# Nanobody edits against a UPF0033 domain-containing protein

The target is a UPF0033 domain-containing protein from Alphaproteobacteria.

Target sequence: MSEKTILDATGLKCPLPVLKLRKALEGLSIGEKIILHADDPVAPLDVEHFCKTAGHDLLNINQKENYVEFLISKN

Starting nanobody, numbered sequentially along its chain: QVQLQESGGGLVQPGGSLRLSCAASGFLSGSDLVYWVRQAPEKGLEWVSVIYGHGNKVYYADSVKGRFTVSRDNAKNTLYLQMNSLKPEDAAQYYCAKFGKGIRRRVGFVRGQGTQVTVSS

Predicted structure:
Amino acid sequence: MSEKTILDATGLKCPLPVLKLRKALEGLSIGEKIILHADDPVAPLDVEHFCKTAGHDLLNINQKENYVEFLISKN
Amino acid sequence: QVQLQESGGGLVQPGGSLRLSCAASGFLSGSDLVYWVRQAPEKGLEWVSVIYGHGNKVYYADSVKGRFTVSRDNAKNTLYLQMNSLKPEDAAQYYCAKFGKGIRRRVGFVRGQGTQVTVSS
Repeated sequence: MSEKTILDATGLKCPLPVLKLRKALEGLSIGEKIILHADDPVAPLDVEHFCKTAGHDLLNINQKENYVEFLISKN
Repeated sequence: QVQLQESGGGLVQPGGSLRLSCAASGFLSGSDLVYWVRQAPEKGLEWVSVIYGHGNKVYYADSVKGRFTVSRDNAKNTLYLQMNSLKPEDAAQYYCAKFGKGIRRRVGFVRGQGTQVTVSS
């Protein structure tokens, strides 16, 4: 079972959270998972679009009080 | 399965008001985020507002802040977008969109067919 990296992009505005996510995913193997934290209201739109176009799976979200947590699996 | 239906669009003069409705025909989870987005001709989608399902946190795009208000009627499973002081640049097809788990997808956006807002001088 792979350990999940937590990628903190809170305080960043689009496109920075997705750029950070894309770079981190380049270092992972297919099937590995990563957690992204973002608080930009636009981030869910950008993350979903990126995962759809790049072919990754957006597995889950968790709303926290001050940010959204995204679980992404590399494909 | 959640289906969304927007209504309340129409033609108004600059400075006028409209209230859009977004009726959901399935369960909206408290963990879902619900957006209003819009698309003008030959332009991409522009976010307008988002309401977080767990709380009363509502965020607005700078271009509409102070003029648009989102509200929710949980008994009717309906969200509203009150649009005041409308400008020509607000003319667009307006969609509500749910971000959360779908039936065949783990997480994604589901939106309705939209409702047209036209602002003419």

All structures and outcomes here are computed predictions, and no binding has been measured.

## V to F at position 107, F to H at position 109

Problem: How does the starting design, our first incumbent, respond to these CDR3 edits?

Solution: Predicted binding is reduced. V107 pairs backbones with target L58 and rests against target L58, N60 and I61, while F109 covers target P44, L45 and E48. The mutant cannot be placed reliably, so crowding at 107 and added polarity at 109 remain only possible causes.

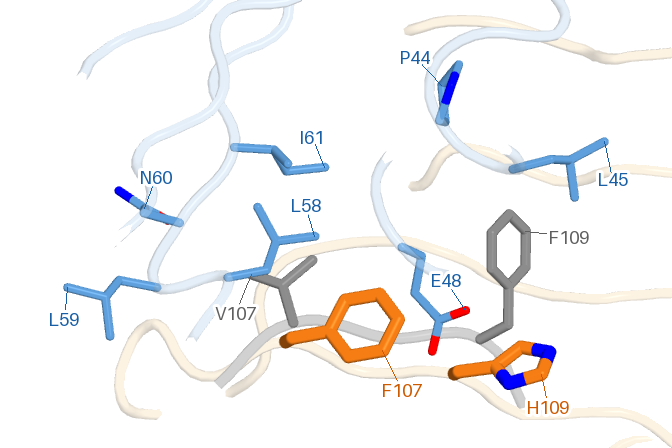
V to F at position 107 and F to H at position 109, overlaid on the incumbent's pose, with old side chains gray, new ones orange and target residues, including L45, E48 and L58, blue. Each close-up shows one of several predicted models, with close polar atoms joined by dashes; the text counts only contacts that most of the models share.

## F to R at position 99

Problem: What does a positive charge do at this CDR3 site?

Solution: The mutant ranks far worse. F99 lies against target P44, E48, L58, I61 and F70, a mostly nonpolar patch. Arginine's contacts are uncertain, but burying its charge probably costs more than pairing with target E48 could repay.

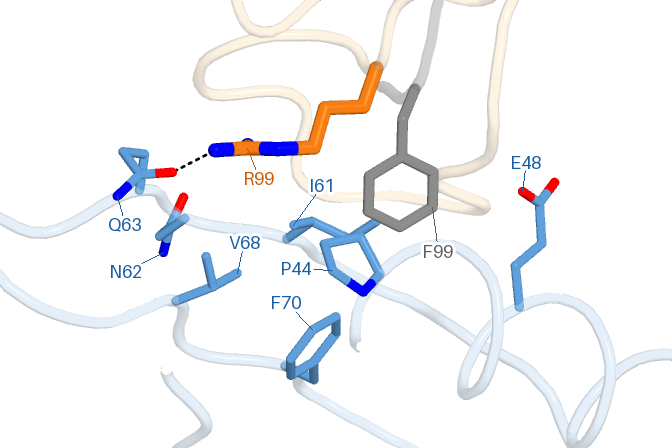
F to R at position 99, near target P44, E48, I61 and F70.

## L to V at position 33, F to N at position 109

Problem: What follows when side chains shrink in both CDR1 and CDR3?

Solution: The pair underperforms in silico. In the incumbent, L33 meets target Q63 and F109 covers target P44, L45 and E48. Polar asparagine may suit that surface poorly, but no dependable binding geometry emerges, and either edit could be responsible.

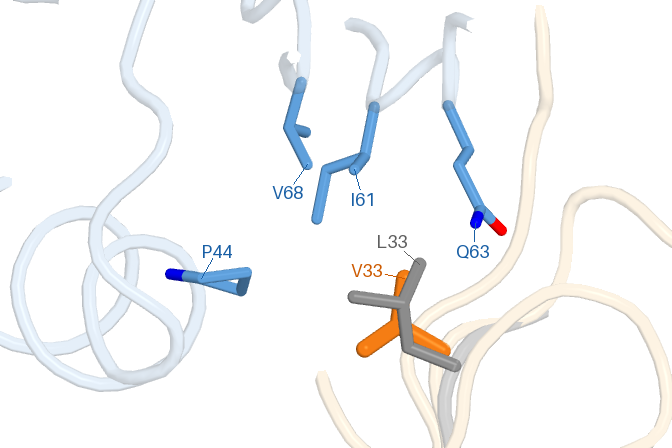
L to V at position 33, near target P44, I61, Q63 and V68.

## V to F at position 50

Problem: Does an aromatic ring suit this CDR2 position?

Solution: The mutant is a poorer predicted binder. V50 only grazes target P41, whereas F50 presses against it. Y35 and Y52 gain contacts too, but W47 loses target L45, and K57 its hydrogen bond to the target E65 backbone. The added bulk may unsettle its neighbors.

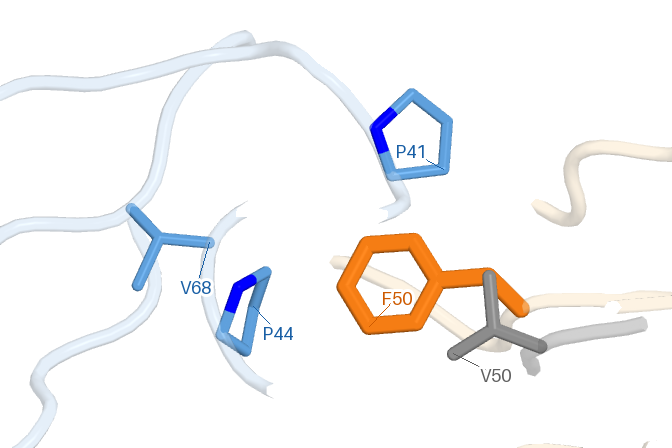
V to F at position 50, beside target P41, P44 and V68.

## Y to V at position 35, R to I at position 106

Problem: How do branched, nonpolar residues fare at these CDR1 and CDR3 sites?

Solution: Predicted binding is greatly reduced, and the mutant's placement is uncertain. Y35 hydrogen-bonds to the target P41 backbone and touches target P44 and L45, while R106 leans on target L59. Valine has neither tyrosine's reach nor its hydroxyl, though the isoleucine may share the blame.

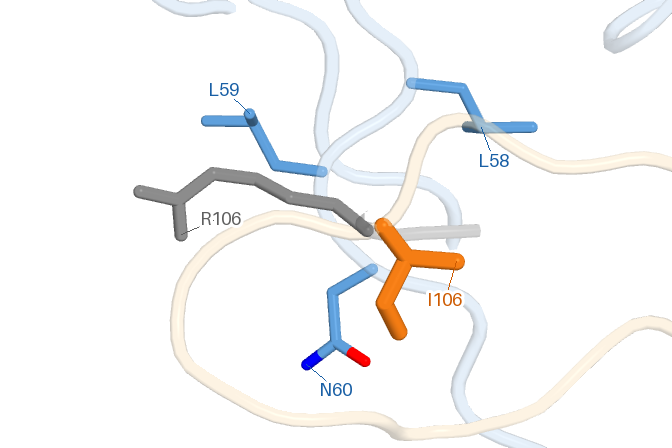
R to I at position 106, beside target L58, L59 and N60.

## F to L at position 99

Problem: What if this CDR3 residue stays hydrophobic but gives up its ring?

Solution: The edit is predicted to strengthen binding, and the mutant becomes the incumbent. L99 keeps target P44, E48 and I61 but no longer reaches target L58 or F70, and K57 loses its hydrogen bond to target N66. Lost contacts do not explain a gain; perhaps leucine fits with less strain.

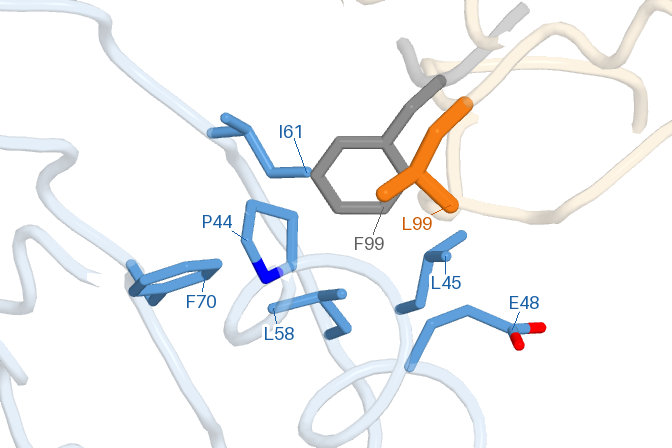
F to L at position 99, with target P44, E48, L58, I61 and F70.

## K to T at position 57

Problem: Does it matter if this CDR2 residue becomes short and neutral?

Solution: Predicted binding is essentially unchanged, so K57 stays. Lysine hydrogen-bonds to the target E65 backbone, while threonine finds no lasting partner. That bond seems to be worth little, possibly because water can replace it.

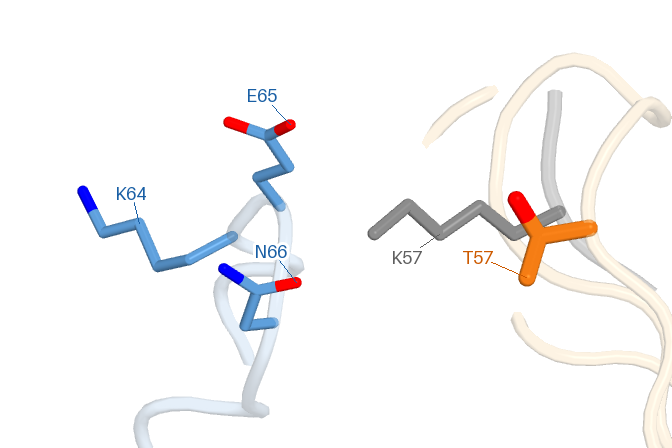
K to T at position 57, near target K64, E65 and N66.

## S to T at position 31, L to H at position 99

Problem: What comes of an extra methyl in CDR1 and an imidazole in CDR3?

Solution: The mutant ranks worse. T31 brushes target Q63, where S31 has no stable contact. H99 retains target I61 but loses target P44 and E48, although L33, Y35 and V50 gain contacts. A polar ring plausibly suits this patch less than leucine does, but the edits are not tested separately.

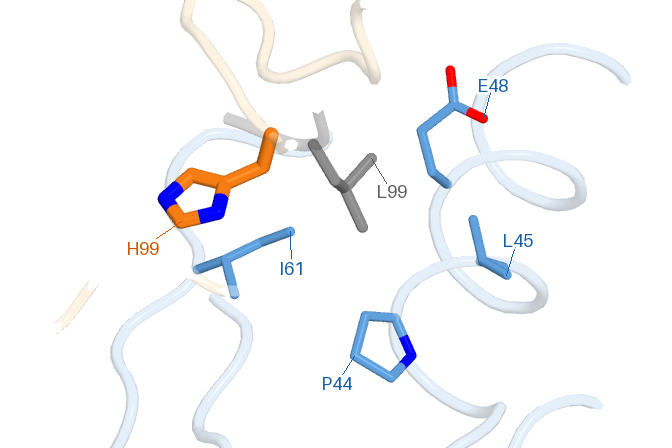
L to H at position 99, with target P44, L45, E48 and I61.

## Y to R at position 35

Problem: Can arginine, another hydrogen-bond donor, stand in for this CDR1 tyrosine?

Solution: It underperforms badly in silico. Y35 bonds to the target P41 backbone and sits against target L45, while the mutant has no trustworthy pose. A flexible, charged chain is probably a poor substitute for a rigid ring beside these nonpolar residues.

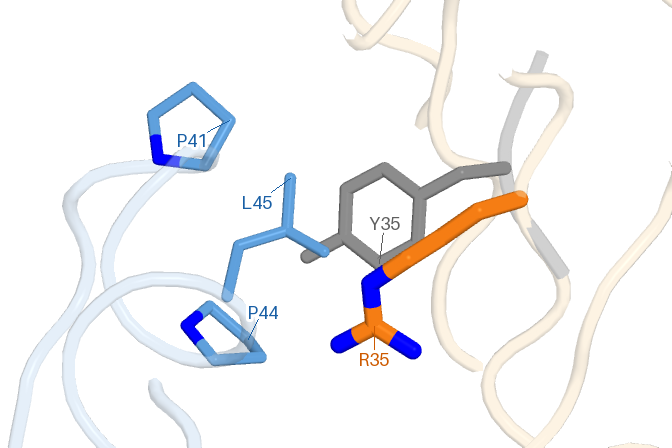
Y to R at position 35, near target P41, P44 and L45.

## S to N at position 31, G to T at position 108

Problem: What do larger, polar residues do at these CDR1 and CDR3 sites?

Solution: Predicted binding is improved, and both edits are carried forward. Unlike S31, N31 bonds through its backbone to target Q63, as G53 now does. T108 hydrogen-bonds to target E48, which glycine only skims. The new bonds may outweigh packing lost by Y52 and L99, but neither edit can take the credit alone.

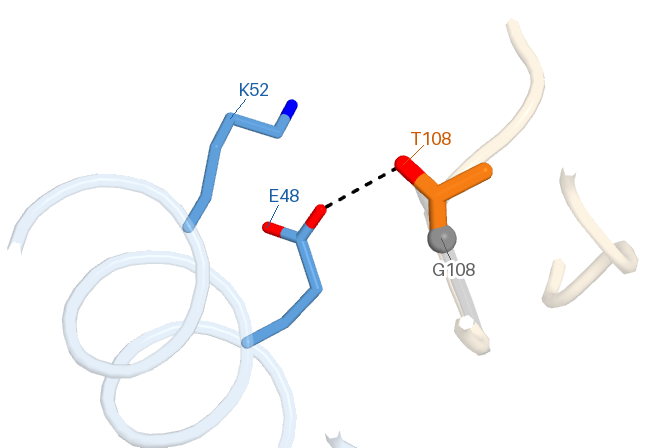
G to T at position 108, beside target E48 and K52.

## G to T at position 53, L to W at position 99

Problem: How does the incumbent take added bulk in CDR2 and CDR3?

Solution: The mutant is a far poorer predicted binder. T53 loses glycine's backbone bond to target Q63. W99 spreads over target P44, L45, E48 and I61, where L99 touches only the last, but T108 and F109 both lose target E48. Tryptophan may displace its neighbors, or threonine may distort CDR2.

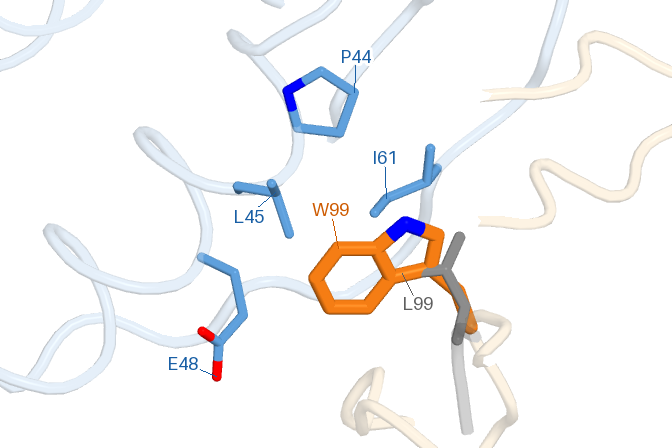
L to W at position 99, with target P44, L45, E48 and I61.

## K to I at position 101

Problem: What happens when this CDR3 charge gives way to a hydrocarbon?

Solution: The mutant ranks about level, and the incumbent stands. K101 hydrogen-bonds to the target L59 backbone, whereas I101 makes no persistent contact. As at position 57, a lysine's bond to the target backbone looks dispensable.

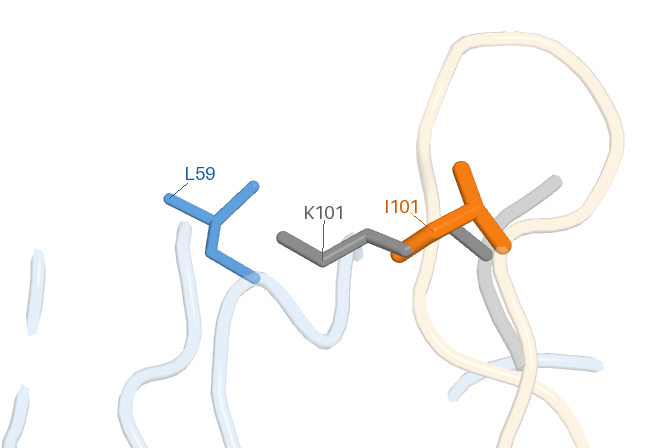
K to I at position 101, near target L59.

## Y to V at position 59

Problem: How does a small aliphatic residue compare with this CDR2 tyrosine?

Solution: Valine outperforms it in silico and joins the incumbent. Y59 rests on target P41, which V59 scarcely reaches. Meanwhile D32 gains a backbone bond to target Q63 and L99 recovers target P44 and E48, though Y35 loses target P44, and K57 and T108 lose hydrogen bonds. Less bulk near target P41 may let the binder settle differently.

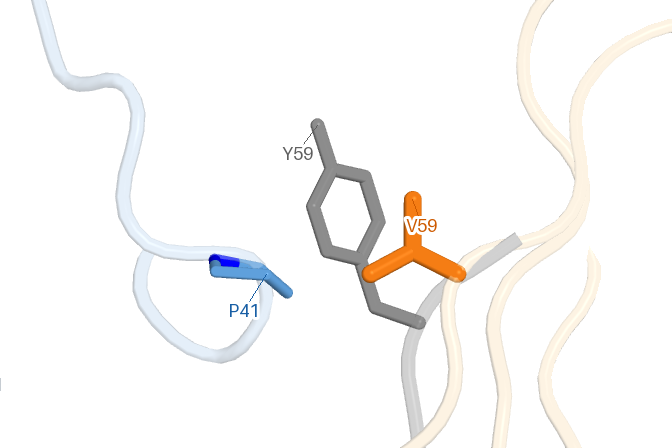
Y to V at position 59, beside target P41.

## F to L at position 109

Problem: Does this CDR3 position need an aromatic ring?

Solution: Leucine gives a better predicted binder, which becomes the incumbent. L109 preserves the packing against target L45 and the backbone bond to target E48, shedding only the packing against that glutamate. It may supply enough nonpolar surface without pressing a ring against a charged residue.

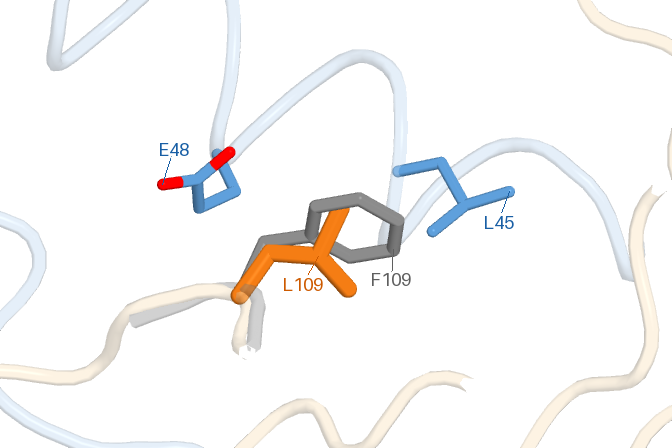
F to L at position 109, beside target L45 and E48.

## G to E at position 53

Problem: What does an acidic side chain do in place of this CDR2 glycine?

Solution: Predicted binding is about the same, and G53 is retained. Both residues bond to target Q63 through their backbone, which suggests that this contact does not require glycine.

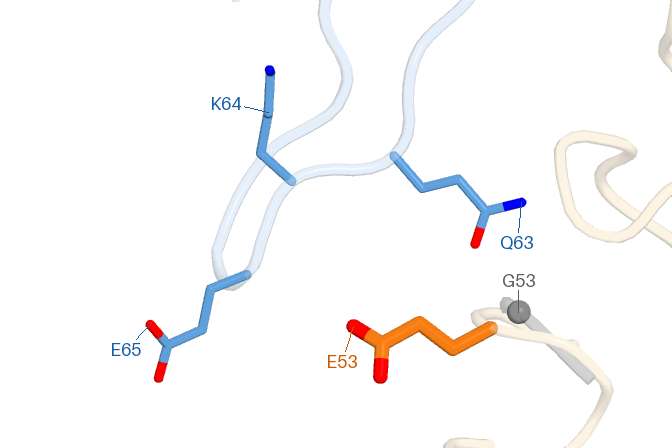
G to E at position 53, near target Q63, K64 and E65.

## L to W at position 33

Problem: What is the effect of a larger hydrophobic surface in CDR1?

Solution: The edit is predicted to weaken binding sharply. L33 nestles against target P44, I61 and Q63; W33 leaves target I61 and adds target P41 and V68. Despite gains elsewhere, G30 and N31 lose backbone bonds to target Q63, and N31 its bond to the target I61 backbone. The indole probably pushes the loop out of position.

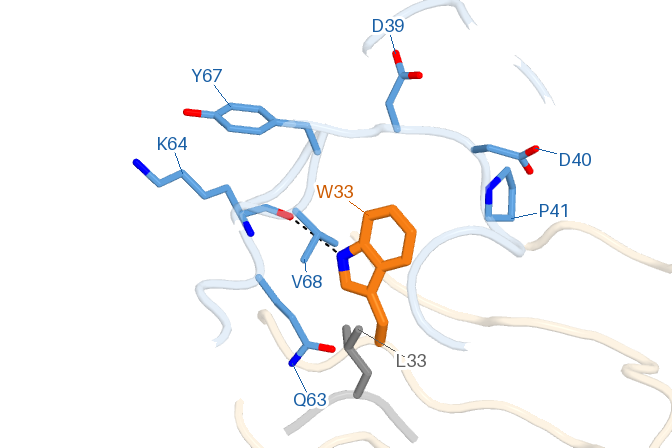
L to W at position 33, with target P41, Q63 and V68.

## G to S at position 30

Problem: How does CDR1 respond to a small side chain here?

Solution: The ranking hardly moves, so G30 remains. Its backbone bond to target Q63 fades to a glancing contact with serine. That bond alone appears to contribute little.

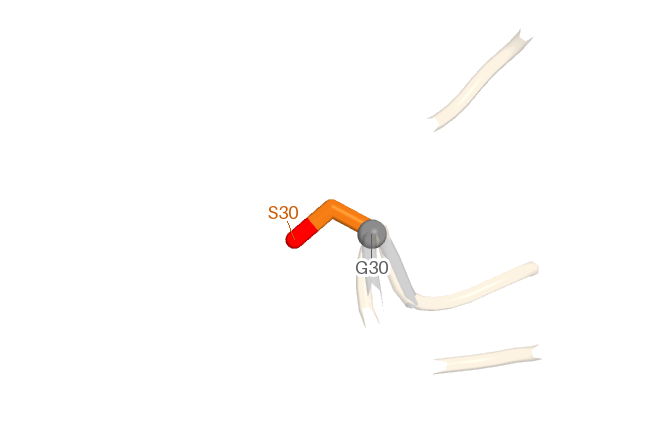
G to S at position 30, with no target residue close enough to draw.

## D to N at position 32, L to F at position 109

Problem: What if CDR1 loses a charge while CDR3 regains a ring?

Solution: The pair ranks far worse. N32 lacks aspartate's backbone bond to target Q63, and G30 and N31 lose theirs too. F109 touches target P44, L45 and E48 but lacks leucine's backbone bond to that glutamate. Phenylalanine ranks below leucine in the earlier single edit, so it likely contributes, while the share due to N32 is unknown.

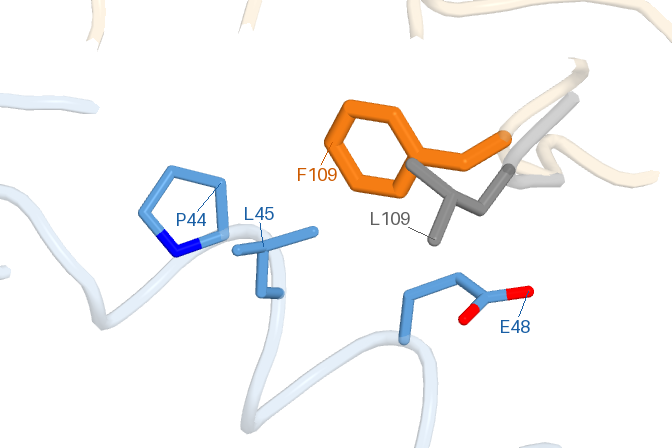
L to F at position 109, beside target P44, L45 and E48.

## Y to L at position 35

Problem: Does trading a ring for leucine suit this CDR1 site?

Solution: The mutant underperforms in silico, and Y35 stays. L35 still meets target L45 but cannot hydrogen-bond to the target P41 backbone. V50 and V59 gain packing against that proline, apparently too little to compensate.

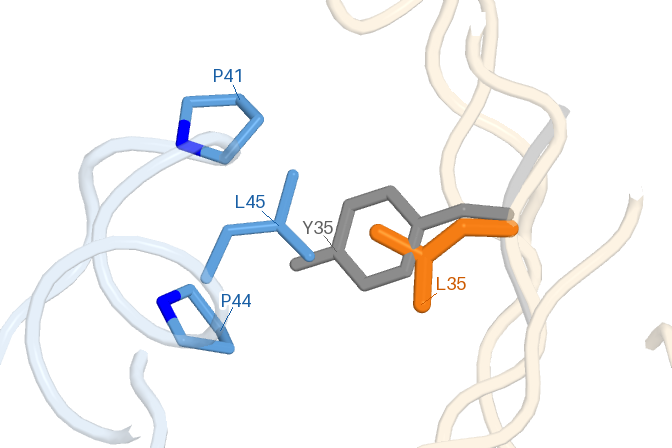
Y to L at position 35, near target P41, P44 and L45.

## The best design and what the target wants

The last incumbent ranks far better than the start, and its interface is predicted with confidence. It carries S to N at position 31, Y to V at position 59, F to L at position 99, G to T at position 108 and F to L at position 109.

Its sequence: QVQLQESGGGLVQPGGSLRLSCAASGFLSGNDLVYWVRQAPEKGLEWVSVIYGHGNKVVYADSVKGRFTVSRDNAKNTLYLQMNSLKPEDAAQYYCAKLGKGIRRRVTLVRGQGTQVTVSS

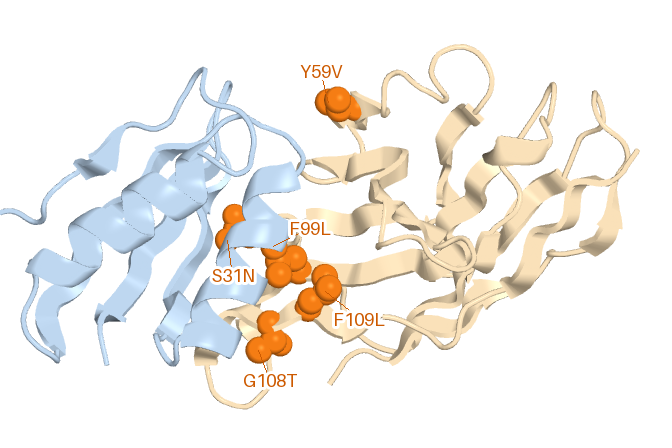
The whole final complex, with the target pale blue, the binder pale orange and side chains that differ from the start as orange spheres.

Over target P44, L45 and E48, the predictions favor medium-sized hydrophobic side chains. Leucine beats phenylalanine at binder positions 99 and 109, and beats tryptophan at 33. Every mutant with a polar or charged residue at 99 or 109 ranks worse, though only R99 is tested alone.

Around target P41, they favor tyrosine at binder position 35, whose hydroxyl can reach the target backbone, and valine over an aromatic residue at 50 and 59. Framework W47, never varied, covers target P41 and V42.

Along the target's strands, the modelled interface relies largely on backbone hydrogen bonds: binder positions 30 to 32 and 53 engage target Q63, and V107 pairs with target L58. Nearby, R106 forms a salt bridge with target D57. The small polar residues N31 and T108 are favored as a pair, while the single edits at 30, 53, 57 and 101 make little difference.

Overall, the predictions favor a close fit over a larger footprint, and argue against charge at 35 or 99, bulky rings at 33 or 50, and edits that pull CDR1 away from target Q63.